# A nanobody against Hcp1, one substitution at a time

The target was an Hcp1 family type VI secretion system effector.

Target sequence: MAFDMHLKFGSGDVEIKGASNHAKHKDQVPIIAWSWGTSNTGNLHTGAGYAAGGKANVKDISITKYVDSCSNALLNACCTGARVDSATLYVTNATGEQSDYVTIELSEGVMITSVSTGGSGGEDRLTENVTLHFGKFKYSFQPQDDKGKKQGGTKDFTFNMQEVKKS

Starting nanobody, numbered sequentially along the chain: QVQLVESGGGLVQPGGSLRLSCAASGFSVSEHAMTWVRQAPGKGPEWIAVIYRMGTIERTDSTKGRFTISRDNAKNTLYLQMTSLKPEDTALYYCAKIKVTSDGNDIAYRGPGTQVTVSS

This is the structural model for those sequences.
């Protein structure tokens, strides 16, 4: 199963418009790779009970992309603190209906926290790694069969890190 | 409703000082890149100074350090402190909120401006 992956940036103080010509992701930012995760410190062994319980840690999302026309805007936003309201990562089946398999919606503010640009003498194109920090996420998964056909309804989970600060 | 309202301009003699104010409403000046721009009659706009969200300041070399941008987050107000004013500083001064694009910094919103006139 092959995937096309795109990052769509919402509105805000920086305009980030990619070069994608994909039928369902036009003008989005094509990406080569991504990684993201959450963790919890866990506290089953303390005997201190629930007051010393674990804390969820939500990592910034890391993406890899080719250097393109939006690279200047990303670098500027990283250096100056300009941000957008939202961003969405789409992981799409490259075959069949080209339907979304995984979607990660970032909201409540999105900051560009790093831009690392590099290349190799043996490579045809320059790449860069970009990290995104955000206030809220919604992770969505569309179950599919072995041929990429949708199987049942979308499964999702939403977590707002900003609301924890207000409590 | 986003609003920017400049004040503090006027007639001043060469060598004098002025502090321009830009009161903002509908958004927080601390959360955005903000700038002062001037436009003299018959000339294009000239960027004077920028204060970025992170607090970093950039200034045009043409004023040779005589103008200082600052902000007061509690009052939601942007300032331009001008000193050692010269006749060539005569212009309409306005503040603006910046939007970043692939081509650089653009103006998202600007105020109507305040006139500064430097003459004997």
């Amino acid at each position: 199963m092959a995937f096309d992956m795109h990052l769509k940036f919402g509105s805000g103080d920086v305009e980030i418009k990619g070069a994608s010509n994909h039928a369902k992701h036009k003008d989005q930012v094509p990406i080569i790779a991504w990684s993201w995760g959450t963790s919890n410190t866990g506290n089953l062994h303390t005997g201190a009970g629930y007051a010393a319980g674990g804390k969820a840690n939500v990592k910034d999302i890391s993406i890899t992309k080719y250097v393109d026309s939006c690279s200047n805007a990303l670098l500027n936003a990283c250096c100056t603190g300009a941000r957008v309201d939202s961003a969405t990562l789409y992981v799409t089946n490259a075959t069949g209906e080209q339907s979304d398999y995984v979607t990660i919606e970032l909201s409540e503010g999105v900051m560009i926290t790093s831009v690392s640009t590099g290349g190799s003498g043996g490579e045809d194109r320059l790449t860069e790694n970009v990290t995104l920090h955000f206030g809220k996420f919604k992770y969505s998964f569309q179950p599919q069969d072995d041929k990429g056909k949708k199987q049942g309804g979308t499964k999702d989970f939403t977590f707002n890190m900003q609301e924890v600060k207000k409590s | 409703q986003v609003q920017l309202v400049e004040s503090g301009g006027g007639l001043v003699q060469p060598g004098g000082s002025l502090r321009l104010s830009c009161a903002a409403s509908g958004f927080s000046v601390s959360e955005h890149a903000m700038t002062w721009v001037r436009q003299a009659p018959g000339k294009g706009p000239e960027w004077i100074a920028v204060i970025y969200r992170m607090g970093t300041i950039e200034r045009t070399d043409s004023t040779k350090g005589r103008f200082t941008i600052s902000r007061d987050n509690a009052k939601n107000t942007l300032y331009l402190q001008m000193t050692s004013l010269k006749p060539e500083d005569t212009a309409l001064y306005y503040c603006a909120k910046i939007k970043v694009t692939s081509d650089g910094n653009d103006i998202a919103y600007r105020g109507p401006g305040t006139q500064v006139t430097v003459s004997s």

All structures, and every verdict on whether binding improved, declined or held steady, came from computation rather than measurement.

## CDR1 and CDR3 at the target's Asp13 loop

We began in the nanobody's CDR1 with histidine 32 to arginine, which the model rated far less likely to bind than the start. The histidine had rested against the target's Asp13 and hydrogen-bonded to it; with arginine, no reliable binding position emerged. Arginine may sound like a natural partner for aspartate, but the compact ring probably met a geometric need that a long, flexible chain could not. We kept His32.

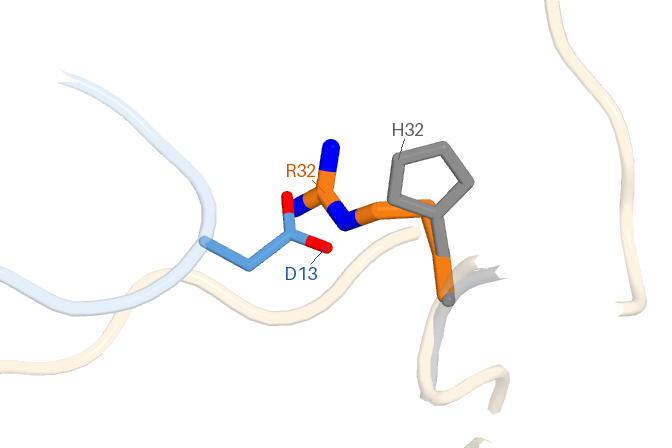
Histidine 32 to arginine, overlaid on the earlier design's pose, with the old side chain in gray, the new one in orange and the target's Asp13 in blue. Each close-up shows one of several predicted models, with close polar atoms joined by dashes; the discussion ignores those that don't recur across predictions.

Next came lysine 99 to leucine, in CDR3, and by the model this design was more likely to bind. The lysine had only grazed Gly12, Asp13 and Glu15 on the target, whereas leucine settled against Asp13 and Val14. Despite its acidic residues, this loop seemed to gain more from nonpolar packing than from a loosely placed positive charge. The Leu99 variant became the best design so far.

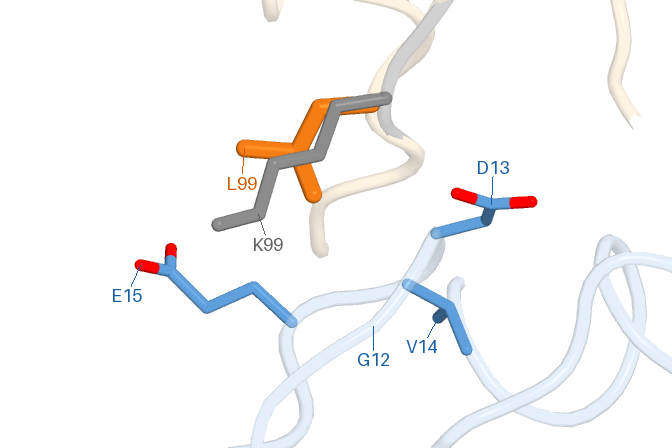
Lysine 99 to leucine, beside the target's Gly12, Asp13, Val14 and Glu15.

## CDR3 beside the target's Ser69

Further along CDR3, serine 102 to leucine made predicted binding far less likely. The serine had formed a hydrogen bond to the backbone of the target's Ser69, and the leucine variant could not be placed on the target with confidence. Perhaps its forked, nonpolar tip fitted this spot poorly, though that remained a guess. The substitution was dropped.

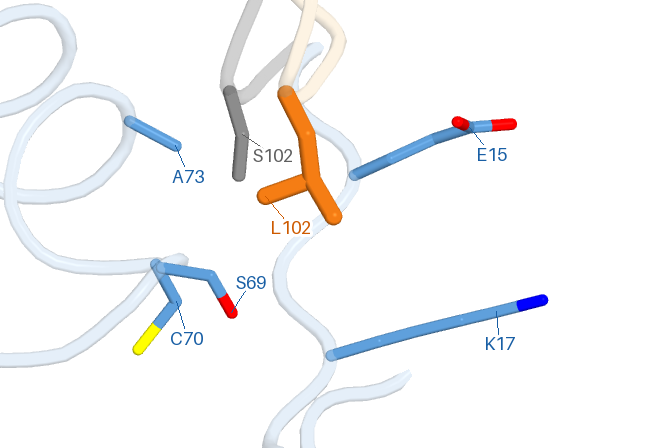
Serine 102 to leucine, with the target's Glu15, Lys17, Ser69, Cys70 and Ala73.

With serine 102 to alanine, the modelled chance of binding stayed about the same. Alanine has no hydroxyl, so the hydrogen bond disappeared, leaving only faint contact with the target's Ser69, Asn72 and Ala73. That suggested the serine's bond was worth little, and that losing it did not explain the leucine result. Ser102 stayed in the best design so far.

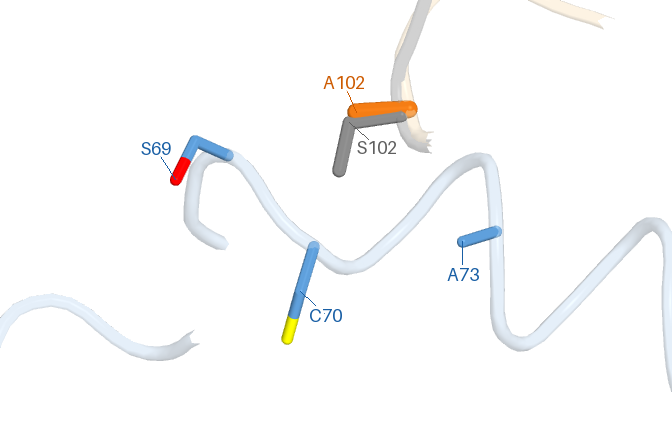
Serine 102 to alanine, near the target's Ser69, Cys70 and Ala73.

## CDR2 at the target's Thr80 and the adjoining loop

In CDR2, the substitution was arginine 53 to isoleucine, and the model judged the result far less likely to bind. The arginine had lain against the target's Gly81 and Arg83, bringing positive charges close together. You might expect removing that repulsion to help, yet isoleucine gave no convincing complex. The long arginine side chain may have contributed more through packing than it cost in charge, and we retained it.

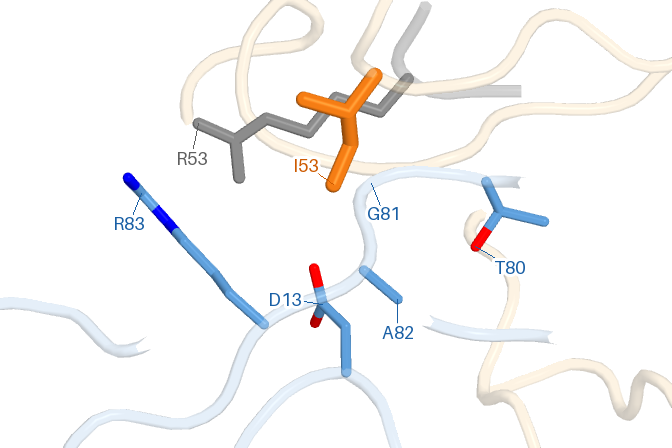
Arginine 53 to isoleucine, with the target's Asp13, Thr80, Gly81, Ala82 and Arg83.

One residue over, tyrosine 52 to asparagine left the nanobody much less likely to bind in the prediction. The tyrosine had leaned on the target's Thr80, at the end of a helix, and without it the model found no dependable arrangement. A small amide presumably could not replace the broad surface of an aromatic ring. Tyr52 remained.

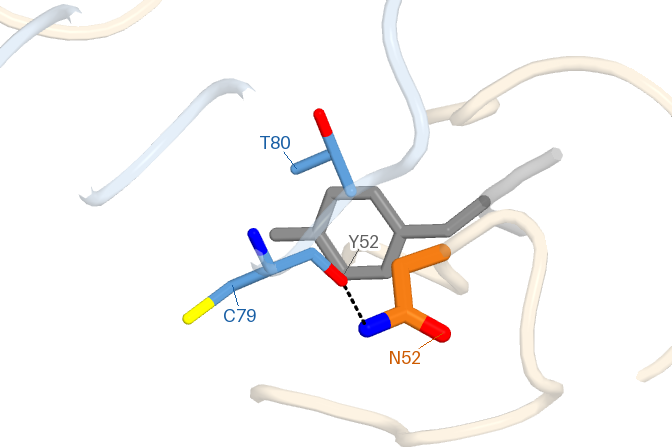
Tyrosine 52 to asparagine, beside the target's Cys79 and Thr80.

## CDR3 between the target's Lys17 and Ser69

Back in CDR3, serine 102 to methionine came out about as likely to bind as the best design so far, by the model. In place of the serine's bond to Ser69, methionine lay along the target's Ile16, Lys17, Ser69 and Cys70, and its backbone hydrogen-bonded to Asn72. So there appeared to be room for a long side chain if it was flexible. The wider contact brought no clear benefit, however, and methionine was not carried forward.

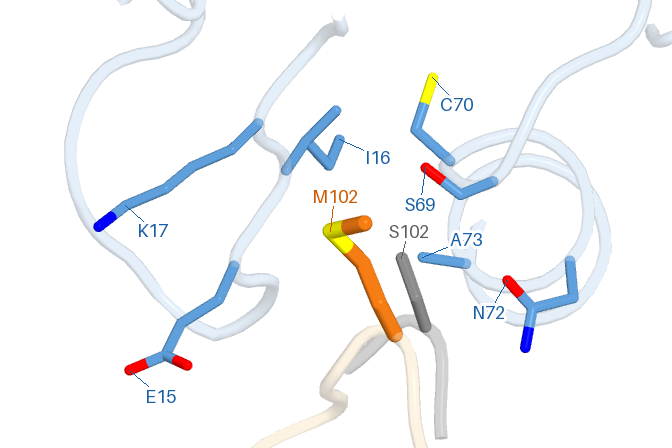
Serine 102 to methionine, among target residues including Ile16, Lys17, Ser69, Cys70 and Asn72.

## CDR1 facing the target's Thr80

The next step, alanine 33 to asparagine in CDR1, made the design more likely to bind according to the model. Alanine had made no lasting contact, while asparagine reached the target's Thr80 with a hydrogen bond. In CDR2, the backbones of Arg53 and Met54 also gained hydrogen bonds to the backbone of Thr80, so the new amide may have helped seat both loops against the helix end. Asn33 joined Leu99 in the best design so far.

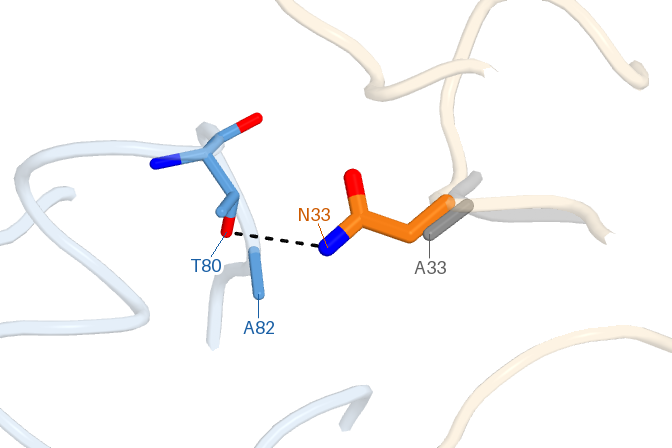
Alanine 33 to asparagine, with the target's Thr80 and Ala82.

## CDR3 along the target's loops and helix

When we went from leucine 99 to glycine, binding became far less likely in the model. The leucine had covered the target's Asp13 and Val14, and the glycine variant had no trustworthy bound structure. Glycine removes the side chain and frees the backbone, so both lost packing and a looser CDR3 were plausible causes. We held on to Leu99.

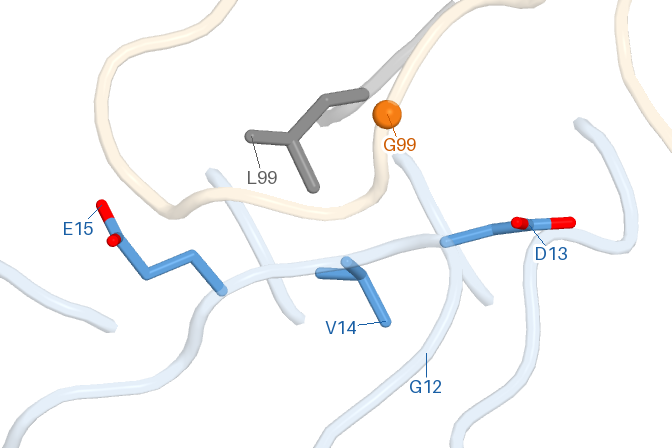
Leucine 99 to glycine, overlaid on the earlier design's pose, with the target's Gly12, Asp13, Val14 and Glu15.

Valine 100 to isoleucine left the predicted likelihood of binding essentially unchanged. Both residues paired their backbone with that of the target's Asp13 and Glu15, and both nestled against Val14, Ala73 and Asn76. Isoleucine also reached Ala77, but the nanobody's Ser102 lost its bond to the target's Ser69. The site apparently tolerated an extra carbon without rewarding it, and valine stayed.

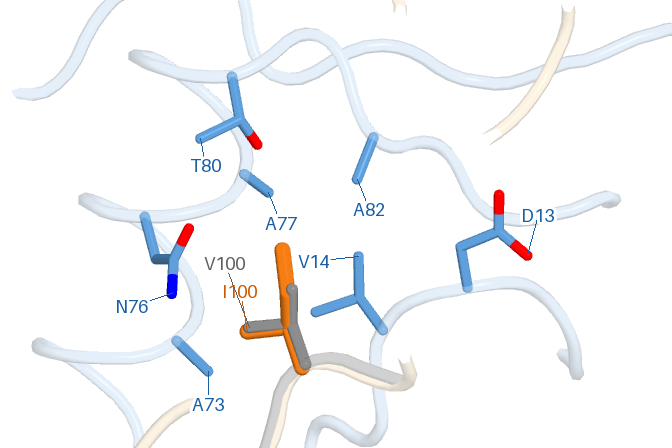
Valine 100 to isoleucine, among target residues including Asp13, Val14, Ala73, Asn76 and Ala77.

Then came serine 102 to tyrosine, which the model found less likely to bind. The bond to the target's Ser69 was gone, and for all its size the tyrosine merely brushed Ser69, Asn72 and Ala73. A salt bridge appeared elsewhere, between the nanobody's Glu31 and the target's Arg83, without rescuing the design. The rigid ring probably could not follow the surface as methionine had, and we set it aside.

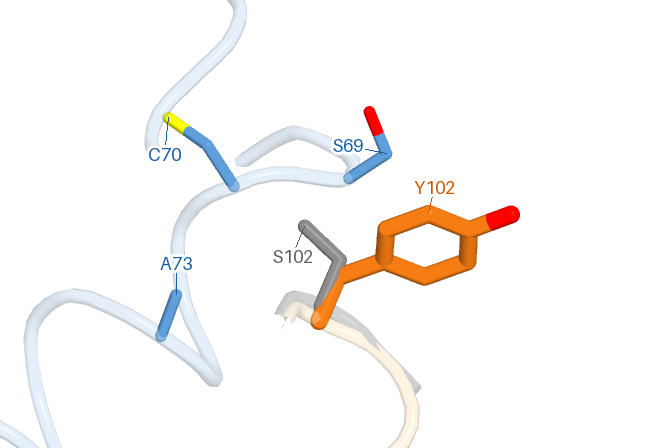
Serine 102 to tyrosine, near the target's Ser69, Cys70 and Ala73.

At the same position, serine 102 to asparagine gave a design that was more likely to bind, by the model. Where serine had bonded to the backbone of the target's Ser69, asparagine bonded to the backbone of Lys17, rested on Ser69 and Cys70, and used its own backbone to bond with Asn72. The nanobody's Leu99 also extended its packing to the target's Glu15. Methionine had made similar contacts around position 102 with no gain, which pointed to the amide's bond to Lys17 as a likely difference. The best design so far now carried Asn33, Leu99 and Asn102.

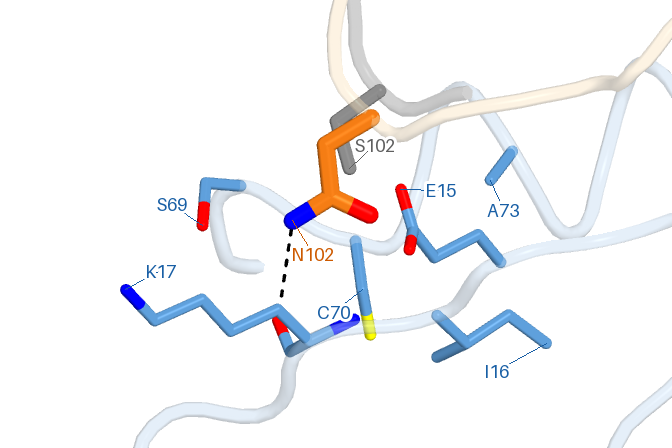
Serine 102 to asparagine, with the target's Glu15, Ile16, Lys17, Ser69, Cys70 and Ala73.

## CDR3 opposite the target's Asn76

Asparagine 105 to leucine made the nanobody far less likely to bind, as the model saw it. The asparagine had hydrogen-bonded to Asn76 on the target's helix, and leucine kept up no consistent contact at all. Because these side chains are similar in size, the loss of the polar group was the natural explanation. We kept Asn105.

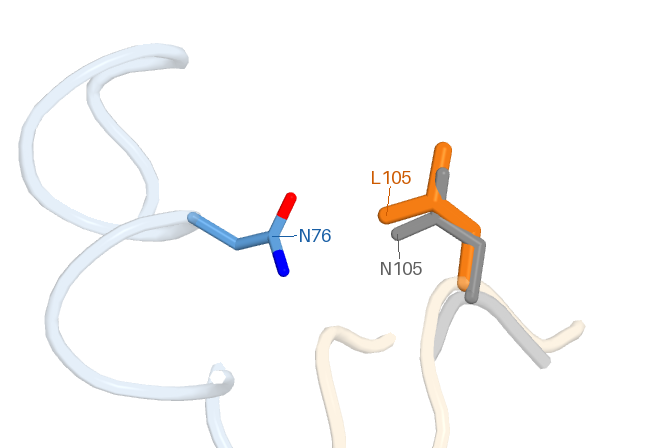
Asparagine 105 to leucine, opposite the target's Asn76.

For asparagine 105 to tyrosine, the prediction was a design less likely to bind, though the drop was smaller than with leucine. Tyrosine still hydrogen-bonded to the target's Asn76 and pressed against it as well. Keeping a polar link may have softened the loss, but the contacts did not explain why tyrosine trailed asparagine, which again stayed.

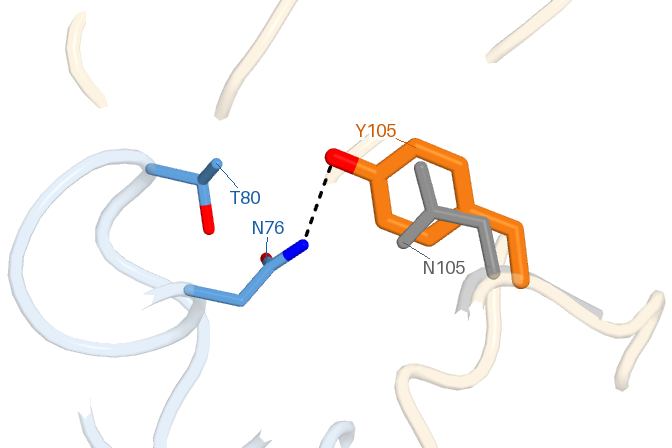
Asparagine 105 to tyrosine, with the target's Asn76 and Thr80.

## The base of CDR3

Changing isoleucine 98 to asparagine lowered the modelled likelihood of binding. Either residue made only glancing contact with the target's Asp13, so direct contacts told us little. Further along the loop, though, the nanobody's Asn102 lost its backbone bond to the target's Asn72. Isoleucine may have been supporting the shape of CDR3, and it was retained.

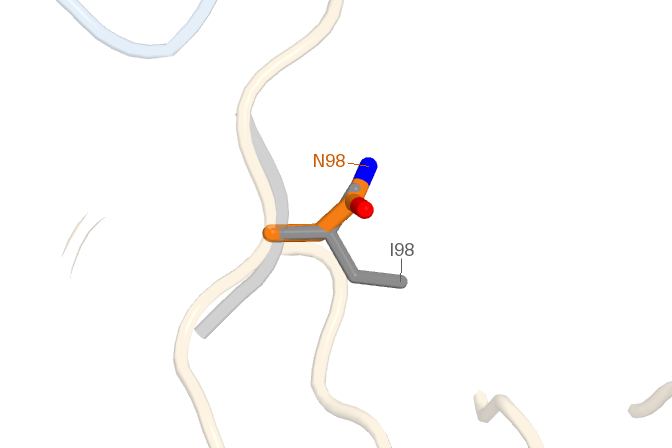
Isoleucine 98 to asparagine, with no target residue near enough to be drawn.

## CDR1 and CDR3 against the target's helix

Returning to CDR1, we had asparagine 33 to leucine, a variant the model considered less likely to bind. The hydrogen bond to the target's Thr80 gave way to packing against Thr80 and Ala82. Since asparagine had now outranked both alanine and leucine, this position seemed to value a polar partner for the threonine over simple filling of space. Asn33 remained.

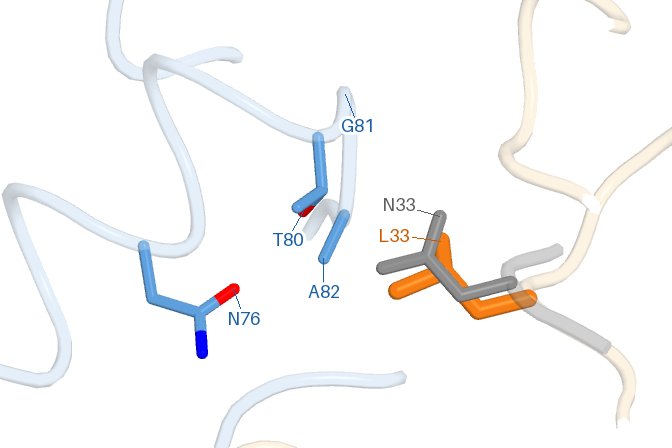
Asparagine 33 to leucine, beside the target's Asn76, Thr80, Gly81 and Ala82.

In CDR3, valine 100 to asparagine was computed to be far less likely to bind. Asparagine preserved the backbone pairing with the target's Asp13 and Glu15 and the contact with Val14, Ala73 and Asn76. It even added hydrogen bonds to Asn76 and the backbone of Ala73, although the nanobody's Asn102 lost its backbone bond to the target's Asn72. Valine and isoleucine had both suited this largely nonpolar site, so stripping water from an amide probably cost more than the new bonds repaid. We kept Val100.

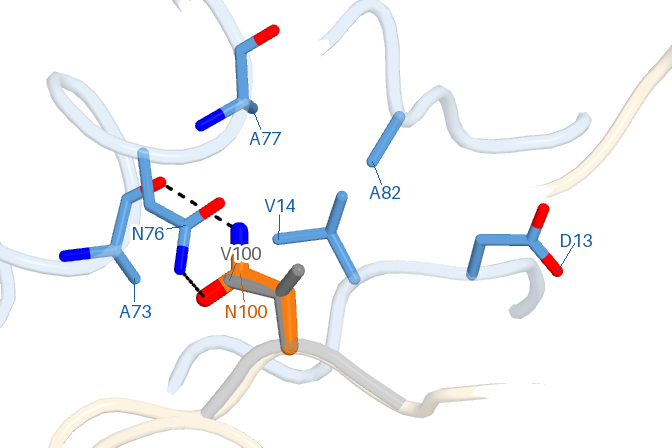
Valine 100 to asparagine, with the target's Asp13, Val14, Ala73, Asn76, Ala77 and Ala82.

## The whole interface

The best design overall combined alanine 33 to asparagine, lysine 99 to leucine and serine 102 to asparagine. By the model, it was far more likely to bind than the start, and its interface was predicted with confidence.

Final nanobody: QVQLVESGGGLVQPGGSLRLSCAASGFSVSEHNMTWVRQAPGKGPEWIAVIYRMGTIERTDSTKGRFTISRDNAKNTLYLQMTSLKPEDTALYYCAKILVTNDGNDIAYRGPGTQVTVSS

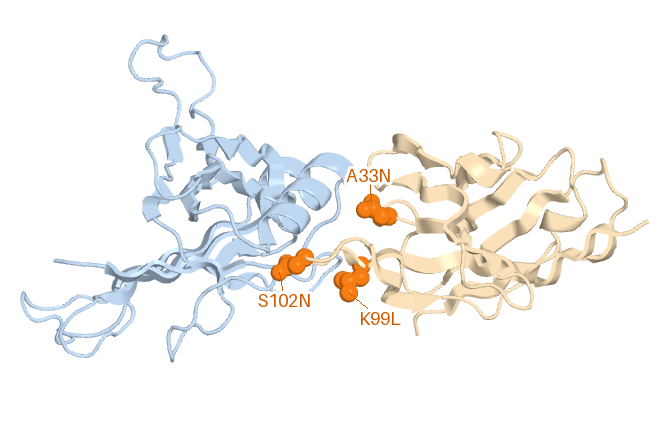
The whole final complex, with the target in pale blue, the nanobody in pale orange and the side chains that differ from the start as orange spheres.

So what did this target want from a binder? Along its loop from Asp13 to Glu15, the predictions favored a hydrogen-bonding histidine at nanobody position 32, a nonpolar leucine at 99, and valine or isoleucine at 100, with that residue's backbone paired to the loop. Around the target's Thr80 and Gly81, they favored packing by the nanobody's aromatic Tyr52 and long Arg53; Met54 sat there too, but was never varied. At positions 33, 102 and 105 they preferred asparagine, whose short amide reached the target's Thr80, Lys17 backbone and Asn76, respectively.

The predictions argued against leucine at those polar positions, tyrosine at 102 or 105, arginine at 32 and isoleucine at 53. They also disfavored giving up nonpolar surface, whether through glycine or lysine at 99 or asparagine at 52, 98 or 100. Extra contacts alone did not reliably improve predicted binding, which appeared to depend on each side chain suiting the shape and polarity of the patch it faced.